We begin with a 63-residue minibinder set against an RloB-like protein from Bacillota. The binder lays its first strand along the edge of the target's sheet and rests a helix on either side of that pairing.

The target sequence is MKDVARSNNVYKHVWLVFDKDDFPAENFDHTVELCEAESTEETRYHPIWSNQCIELWFLLHFMFLQSDLHRDEYWPKLSECLKARNLGIYYKNRTDMFDILRPYMDDAIRNAKMLVEINTGRTPSKSAPGTMVHYLIRTLKPYL

The starting binder is MSAEEMREEAINEAENNEETSQKIIPYGPSKLFIAQLVEALKLNIESVEIDEDGIVYLPLKKQ

Co-folded model of the target and the binder:
């Protein structure tokens, strides 16, 4: 018997979800370029980045943001949005964020798409604010 | 075709793909968000798996 062990299937879509955070611009942009370069008809690698961080995706549920805020500024703004809706405050590792944000998901998708349009022609490292998370969410929405 | 148009086309294919497995690899702070997303997915997809590293294995089911 040869290697027909059912070890792995070919994955048609691979979604890499990561923040720019403190990564050097060149490293961040190179990671995104590698996803495109490694993609084939058999497997596509989707770089689902957020510049500067995933909290931008959360904030876009409540407001459109075009200013390049330092990531430490996202937390207070997110808490303001949550308090205004009687949803408490934001803190790292809050385990119910998806459920809290879910009713506003269509707003977030629209806002993230607008940022993509505004950032047209910029490298990922220069696309701040910007997030690709809405592409992953759109794919998964039928199962939510 | 621009890079943005090619990305949009690939996303449209993923949205309509009912017969191939997908993988989600989260890094850093995204791990918690993806884990929460997976809990919501499990309500409607029986075979979603997540491993120790937070990597999600997602088959698409035709219904």
């Amino acid at each position: 018997m040869k290697d027909v062990a059912r070890s792995n299937n070919v994955y048609k879509h691979v979604w890499l979800v990561f923040d720019k955070d403190d990564f050097p611009a060149e490293n961040f942009d190179h990671t995104v370029e590698l996803c495109e370069a490694e993609s084939t008809e058999e497997t596509r690698y989707h770089p689902i980045w957020s510049n500067q961080c995933i909290e931008l995706w959360f904030l876009l549920h409540f407001m459109f943001l075009q200013s390049d805020l330092h990531r430490d500024e996202y937390w207070p703004k997110l808490s303001e949005c949550l308090k205004a809706r009687n949803l408490g405050i934001y803190y790292k590792n809050r385990t119910d964020m998806f459920d809290i944000l879910r009713p506003y998901m269509d707003d977030a998708i629209r806002n993230a798409k607008m940022l993509v349009e505004i950032n047209t022609g910029r490298t990922p490292s220069k696309s701040a604010p910007g997030t690709m998370v809405h592409y992953l969410i759109r794919t998964l929405k039928p199962y939510l | 075709m621009s890079a943005e148009e090619m990305r949009e086309e690939a996303i449209n294919e993923a949205e309509n793909n009912e017969e191939t497995s997908q993988k989600i690899i989260p890094y850093g702070p995204s791990k918690l968000f993806i884990a929460q997303l997976v809990e919501a997915l499990k309500l409607n997809i029986e075979s979603v798996e997540i491993d120790e590293d937070g990597i999600v294995y997602l088959p698409l089911k035709k219904q």

Binder residues 21 to 27 make backbone hydrogen bonds with the target from Lys12 to Val17. The binder's first helix lies across target Trp15, Arg44 and Tyr135, while its second covers a hydrophobic surface that includes target Phe58, Phe98 and Leu140. Every structure and effect on binding here is a computed estimate, plausible but never measured. Each step alters the current lead, meaning the best design so far.

The first step makes the binder replacements Ala14Val/Gln36Asp. Ala14, in the first helix, touches target His13 and Trp15, and Gln36, in the second, hydrogen bonds to the target backbone between Arg94 and Phe98. The calculation favors the pair, which becomes the current lead. Val14 meets target Pro142 and Tyr143, suggesting that its helix has shifted. Asp36 bonds to the backbone of target Met97, Phe98 and Asp99, the start of a helix, where a negative charge is generally welcome. Either replacement could be responsible.

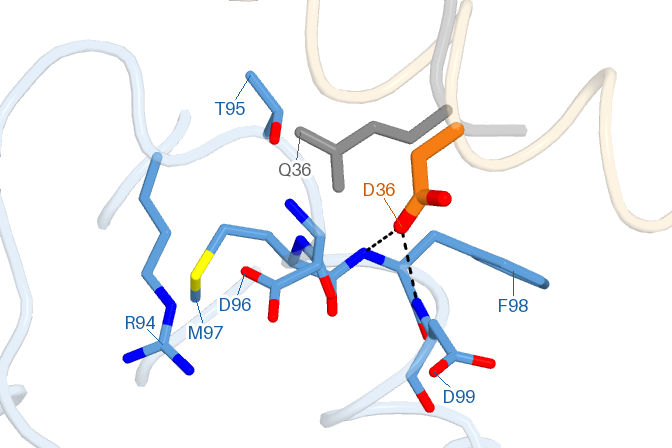
Gln36Asp beside target Arg94 through Asp99, with the old side chain in gray, the new one in orange and the target's residues in blue. The close-ups each come from a single predicted structure, whose polar contacts are dashed; the text goes by what most predictions agree on, which may be fewer bonds.

Next comes Arg7Met/Ala10His in the first helix, where Arg7 leans on target His46 and Tyr135, and Ala10 now sits against target His13 and Trp15. This is predicted to diminish binding. Met7 keeps the arginine's partners and adds target Trp15, but His10 trades the alanine's for target His46. Histidine may be too large for the space.

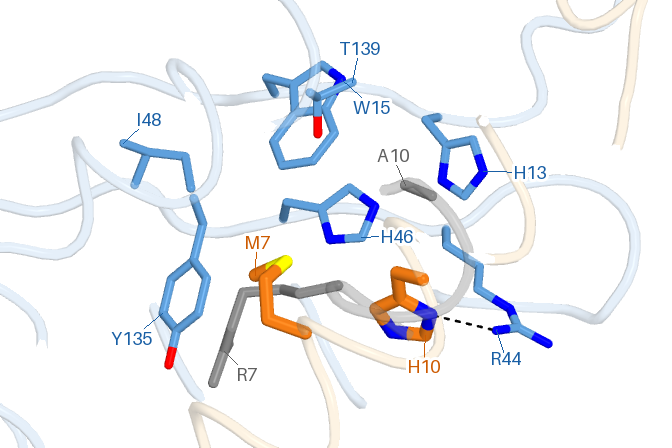
Arg7Met/Ala10His among target His13, Trp15, His46 and Tyr135.

Pro29Gly/Phe33Gly/Ile34Met takes us to the second helix. Pro29 and Ile34 only graze the target, whereas Phe33 nestles among its Trp57, Phe58, Phe98 and Ile137. The combination is disfavored by the calculation. Met34 reaches target Val17, but Gly33 makes almost no contact. The hydrophobic pocket is probably left empty, and the glycines may also loosen the helix.

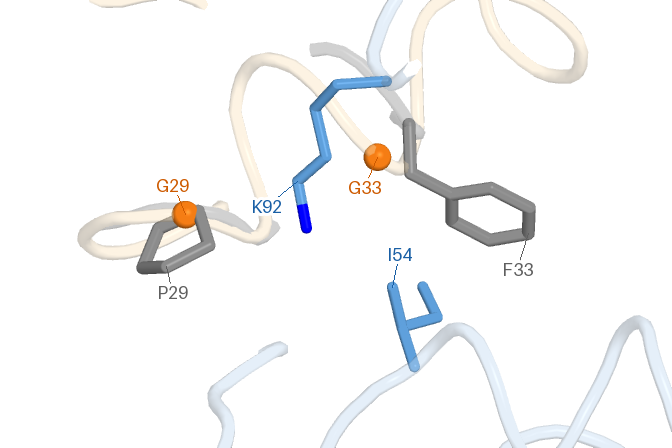
Phe33Gly and Pro29Gly near target Ile54 and Lys92, with the old binder laid onto the new pose.

Arg7Trp/Phe33Arg changes both helices, replacing the arginine beside target His46 and Tyr135 and the phenylalanine in that pocket. Predicted binding diminishes sharply. Trp7 spreads over a wider target patch, including Pro47, Ile48 and Met132. Arg33 hydrogen bonds to target Tyr90 and the Arg94 backbone but gives up Trp57, Phe98 and Ile137. A charge in such oily surroundings is the likelier problem, though the two replacements cannot be separated.

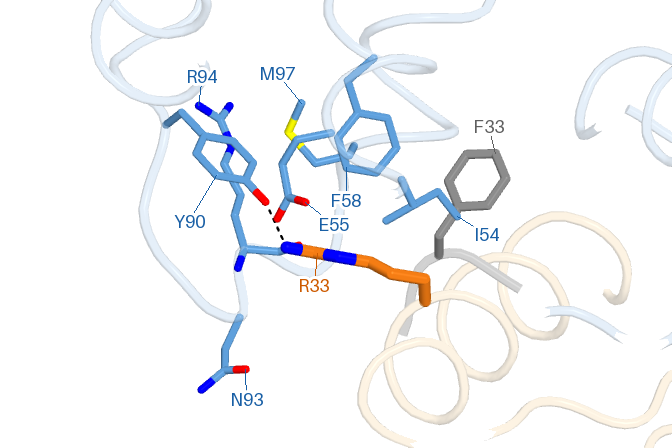
Phe33Arg with target Ile54, Phe58, Tyr90 and Arg94.

Now consider Met6Ala/Ala10Val/Ser21Leu. Met6 rests on target Ser39 and Arg44, Ala10 on His13 and Trp15, and Ser21, in the pairing strand, hydrogen bonds to target Lys12 and His13. The calculation disfavors this step. Ala6 has no lasting contact, Val10 adds target His46, and Leu21 loses both the side-chain bond to Lys12 and the backbone bond to His13. Shortening the methionine plausibly removes a support for the first helix.

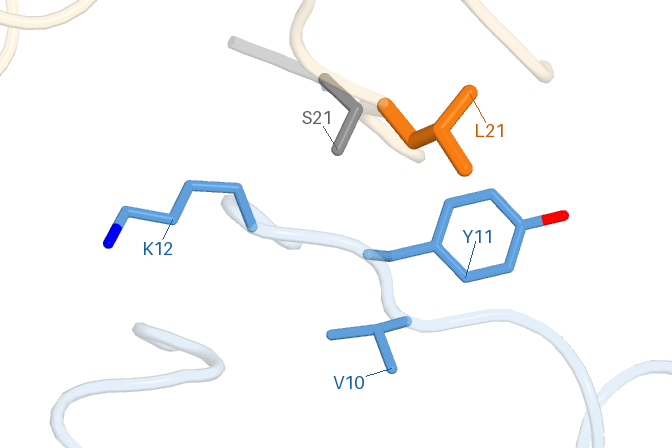
Ser21Leu alongside target Val10, Tyr11 and Lys12.

With Arg7Ser/Ser21Gln, we again replace the arginine on target His46 and Tyr135 and the serine bonded to target Lys12 and His13. Predicted binding is essentially unchanged, so the current lead stays. Ser7 keeps only Tyr135, while Gln21 touches target Tyr11 and still pairs with the Lys12 backbone. Apparently neither original side chain is essential.

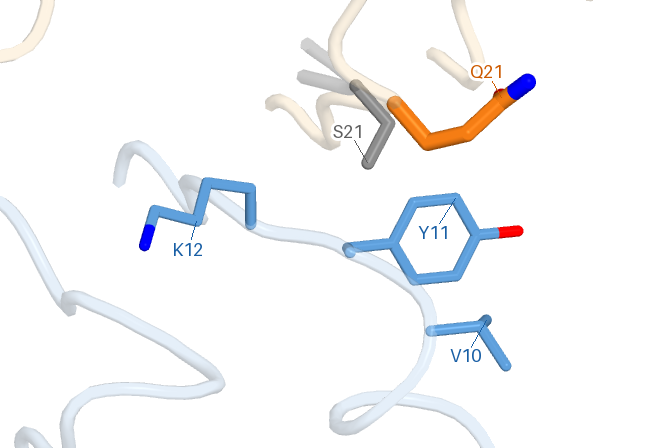
Ser21Gln alongside target Val10, Tyr11 and Lys12.

Arg7Gly/Ser21Ala/Phe33Leu revisits those two sites, along with the ring that sits against target Trp57, Phe58 and Phe98. Together the replacements are predicted to diminish binding. Gly7 hardly reaches the target, Ala21 preserves the backbone pairing, and Leu33 contacts target Ile54, Phe58 and Phe98 but loses Trp57 and Ile137. Leucine may fill the pocket less completely, and glycine may destabilize the first helix.

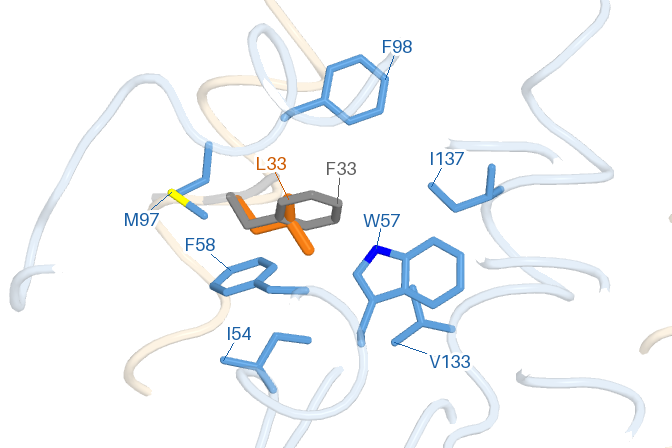
Phe33Leu among target Ile54, Trp57, Phe58 and Phe98.

In Ser21Ile/Phe33Met, the serine at the target's sheet edge and the phenylalanine in its aromatic pocket change while Arg7 stays. The calculation disfavors the result. Ile21 makes the same contacts as the tolerated glutamine, but Met33 settles against only target Ile54 and Phe58. That points toward position 33, where a flexible chain seems a poor substitute for a broad ring.

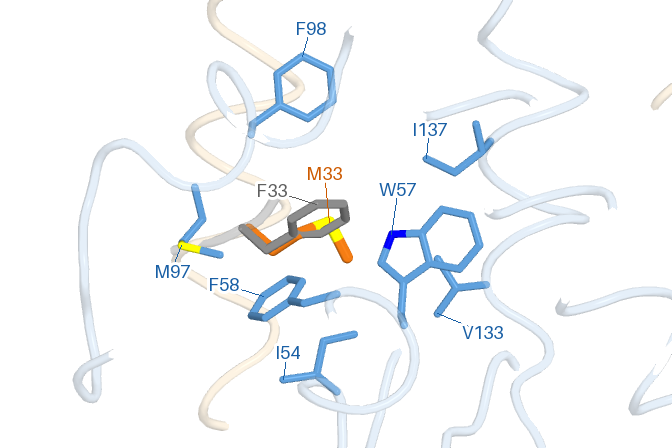
Phe33Met among target Ile54, Trp57, Phe58 and Phe98.

We move to Met1Ile/Leu41Tyr. Met1, at the binder's tip, brushes target Arg44, and Leu41, in the second helix, fits against target Leu140, Tyr143 and Leu144. Binding is predicted to diminish. Ile1 remains peripheral, while Tyr41 exchanges Tyr143 for target Phe98. Contacts earlier in the helix also disappear, so the larger ring may be nudging it out of place.

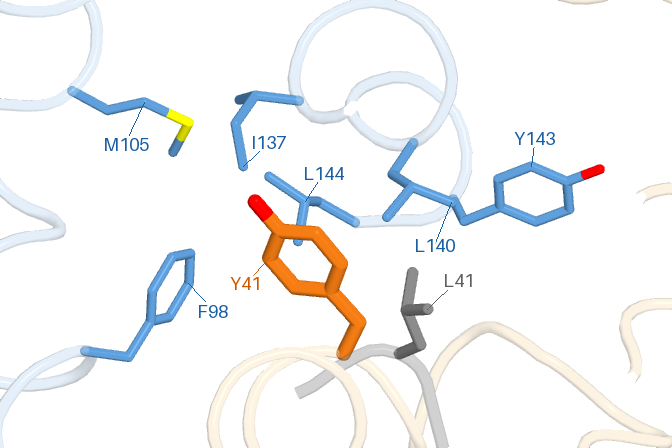
Leu41Tyr with target Phe98, Leu140, Tyr143 and Leu144.

Met6Arg/Ala10Glu puts charges where the first helix meets target Ser39 and Arg44, and His13 and Trp15, respectively. This pair is disfavored by the calculation. Glu10 forms a salt bridge with Arg44 but leaves the two rings, and Arg6 only skims target Glu36. A surface salt bridge probably cannot repay the lost packing.

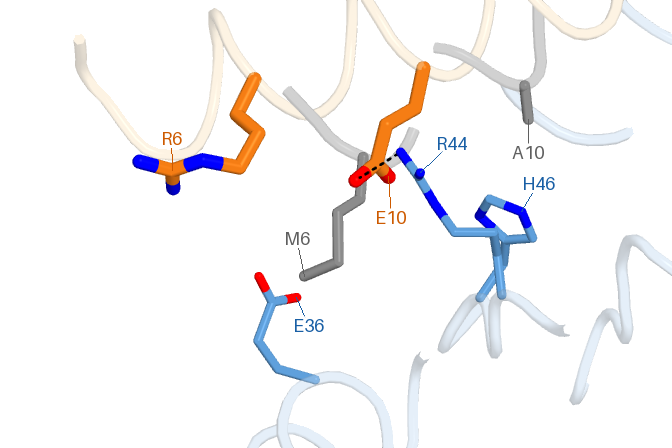
Ala10Glu and Met6Arg near target Glu36, Arg44 and His46, with the old binder laid onto the new pose.

Arg7Tyr/Val14Ala replaces the arginine on target His46 and Tyr135, and returns the valine beside target Pro142 and Tyr143 to alanine. The step is predicted to boost binding, and both replacements join Asp36 in the current lead. Tyr7 keeps the arginine's partners, adds target Pro47, Ile48 and Met132, and hydrogen bonds to the Pro47 backbone. Ala14 touches target Thr139 and Pro142. A ring tipped with a hydroxyl seems well suited to the largely nonpolar patch, although the restored alanine, a better helix former than valine, may share the credit.

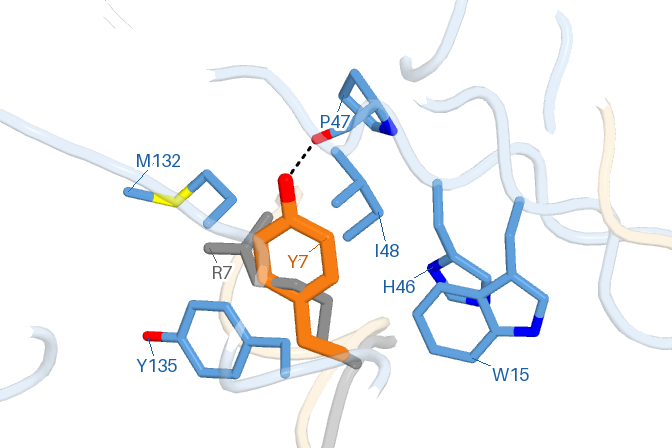
Arg7Tyr among target His46, Pro47, Ile48, Met132 and Tyr135.

From there we take Tyr27Phe/Leu41Lys/Leu58Val. Tyr27, just beyond the pairing strand, lies on target Leu16 and Phe18. Leu41 contacts target Leu140, Tyr143 and Leu144, and Leu58, in the third strand, has only glancing contact. The calculation strongly disfavors this set. Phe27 reproduces the tyrosine's contacts and Val58 gains Tyr143, but Lys41 loses the whole hydrophobic cluster. The charge at position 41 is therefore the main suspect.

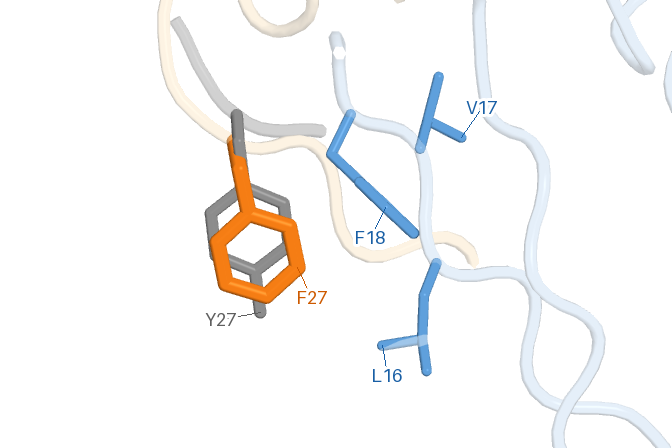
Tyr27Phe beside target Leu16, Val17 and Phe18.

The next step is Glu13Gln/Ile24Glu. Glu13, in the first helix, makes a salt bridge to target Lys12 and a hydrogen bond to His13, while Ile24, in the pairing strand, presses against target Trp15 and Leu136. Predicted binding is greatly diminished. The binder adopts a different pose, and neither new residue holds on to the target. Burying a carboxylate in the isoleucine's place is probably too costly, and the missing salt bridge may add to the loss.

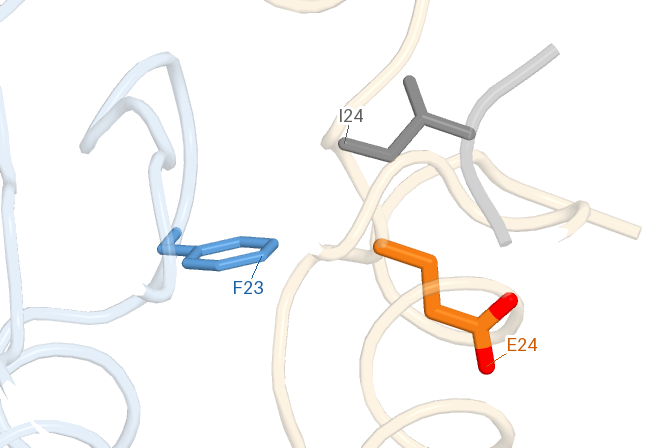
Ile24Glu with target Phe23, the old binder laid onto the new pose.

Leu32Met/Leu41Ile replaces two leucines of the second helix, one on target Asn93 and the other on target Leu140, Tyr143 and Leu144. The calculation disfavors the change. Met32 retains Asn93, but Ile41 loses Leu140, and binder Met6 slips off target Ser39 and Arg44. Shape may matter as well as hydrophobicity at position 41, since isoleucine branches closer to the backbone.

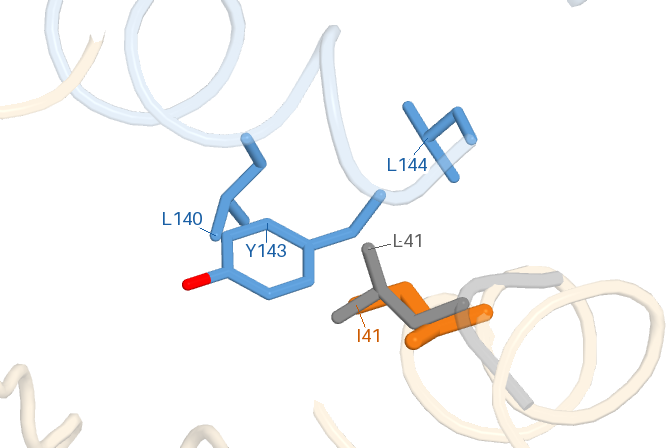
Leu41Ile against target Leu140, Tyr143 and Leu144.

In Lys23Ala/Ile34Val, the strand's lysine hydrogen bonds to target Asn8 and lies along Tyr11, while the isoleucine is just within reach of target Val17 and Leu136. These replacements are predicted to diminish binding. Ala23 keeps Tyr11 and the backbone pairing but lacks the Asn8 bond, and Val34 closes in on Val17. Binder Ile24 and Phe33 lose target Leu136 and Phe98, respectively, so the cost may be spread across the interface.

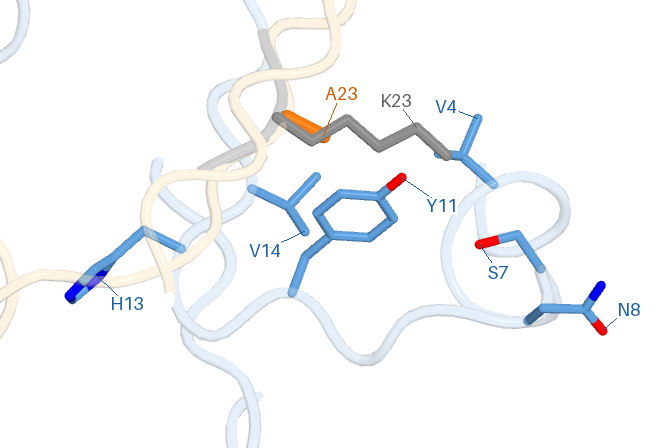
Lys23Ala near target Asn8, Tyr11, His13 and Val14.

Now take Gln22Tyr/Tyr57Met. Gln22, in the pairing strand, touches target His13 and hydrogen bonds to Trp15, and Tyr57, in the third strand, rests on target Tyr11. The calculation shows no real preference, and we keep the current lead. Tyr22 loses the hydrogen bond but extends to target Thr139, Leu140 and Tyr143, while Met57 lets go of Tyr11. Gains and losses may simply cancel.

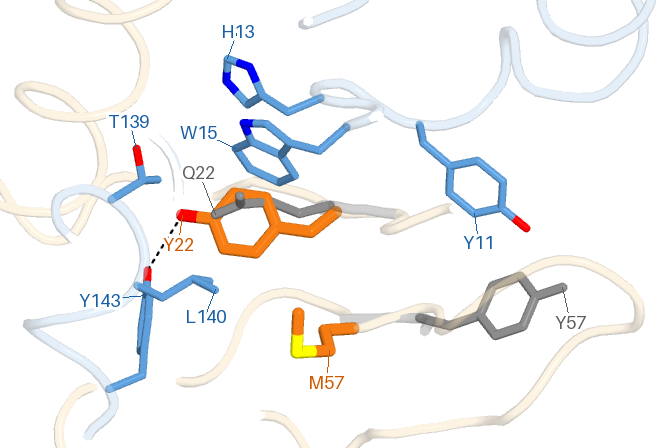
Gln22Tyr/Tyr57Met with target Tyr11, His13, Trp15, Thr139, Leu140 and Tyr143.

Gln22Glu/Pro29Glu/Pro59Arg changes that same glutamine on target His13 and Trp15, plus two prolines. Pro29, early in the second helix, grazes target Asp19 and Ile54, and Pro59, in the third strand, has no regular target partner. Favored by the calculation, this design becomes the current lead. Glu22 keeps the glutamine's contacts, Glu29 lies against target Lys92, and Arg59 stays clear of the interface. An acid near that lysine may help, but no salt bridge appears, and the contacts leave the gain largely unexplained.

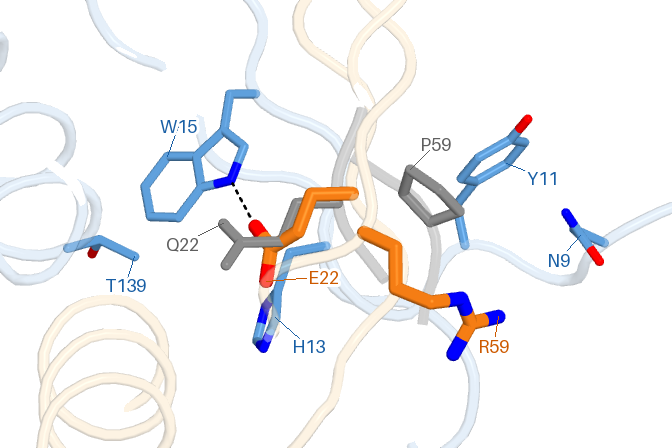
Gln22Glu and Pro59Arg with target Tyr11, His13, Trp15 and Thr139.

Ala3Thr/Leu37Thr puts a threonine in each helix. Ala3 scarcely meets target Glu36, while Leu37 sits among target Phe98, Leu140 and Leu144. Predicted binding holds about level, so neither replacement is carried forward. Thr3 hydrogen bonds to Glu36 and touches target Pro47, whereas Thr37 retains only Phe98. The new polar contacts may offset the lost hydrophobic ones.

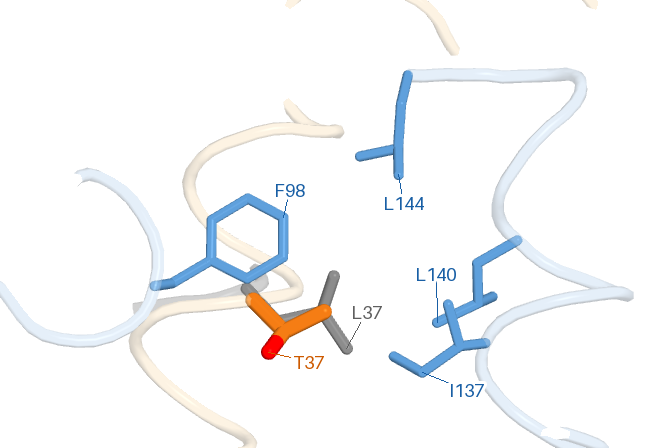
Leu37Thr among target Phe98, Ile137, Leu140 and Leu144.

The best design overall thus differs from the start by Arg7Tyr/Gln22Glu/Pro29Glu/Gln36Asp/Pro59Arg, with position 14 back at alanine. The calculation favors it over the starting binder by a wide margin, and its interface is predicted with confidence.

Its sequence is MSAEEMYEEAINEAENNEETSEKIIPYGESKLFIADLVEALKLNIESVEIDEDGIVYLRLKKQ

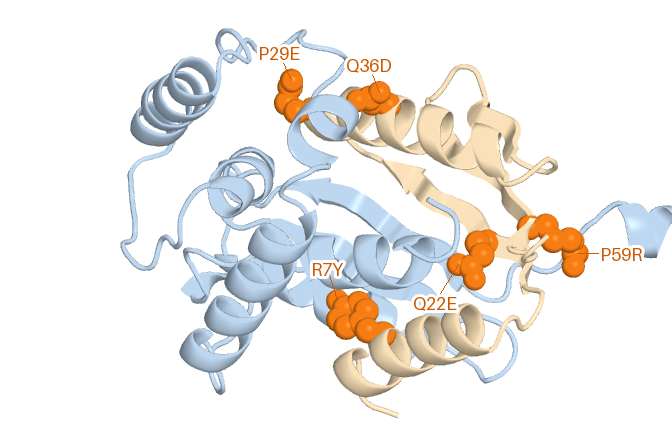
The whole final complex, with the target in pale blue, the binder in pale orange and the side chains that differ from the start as orange spheres.

So what does this target want from a binder? The predictions favor a strand paired with its sheet edge, with hydrophobic binder Ile24 against target Trp15 and binder Lys23 left in place. Position 21 appears more forgiving, as does position 22, where glutamine, glutamate and tyrosine all occur without a predicted loss.

In the binder's second helix, they favor phenylalanine at 33 in the pocket of target Trp57, Phe58 and Phe98, and leucine at 41 against target Leu140, Tyr143 and Leu144. In its first helix, they favor methionine at 6 and a small alanine at 10. Binder Tyr7 by target Pro47, Glu29 by target Lys92 and Asp36 at the start of a target helix all belong to favored designs, although each arrived with other replacements and none has individual credit.

Above all, the predictions argue against charges at binder positions 24, 33 and 41, since every large predicted loss includes one. They also caution against reshaping the side chains at 33 and 41, crowding position 10, and putting glycine into the helices.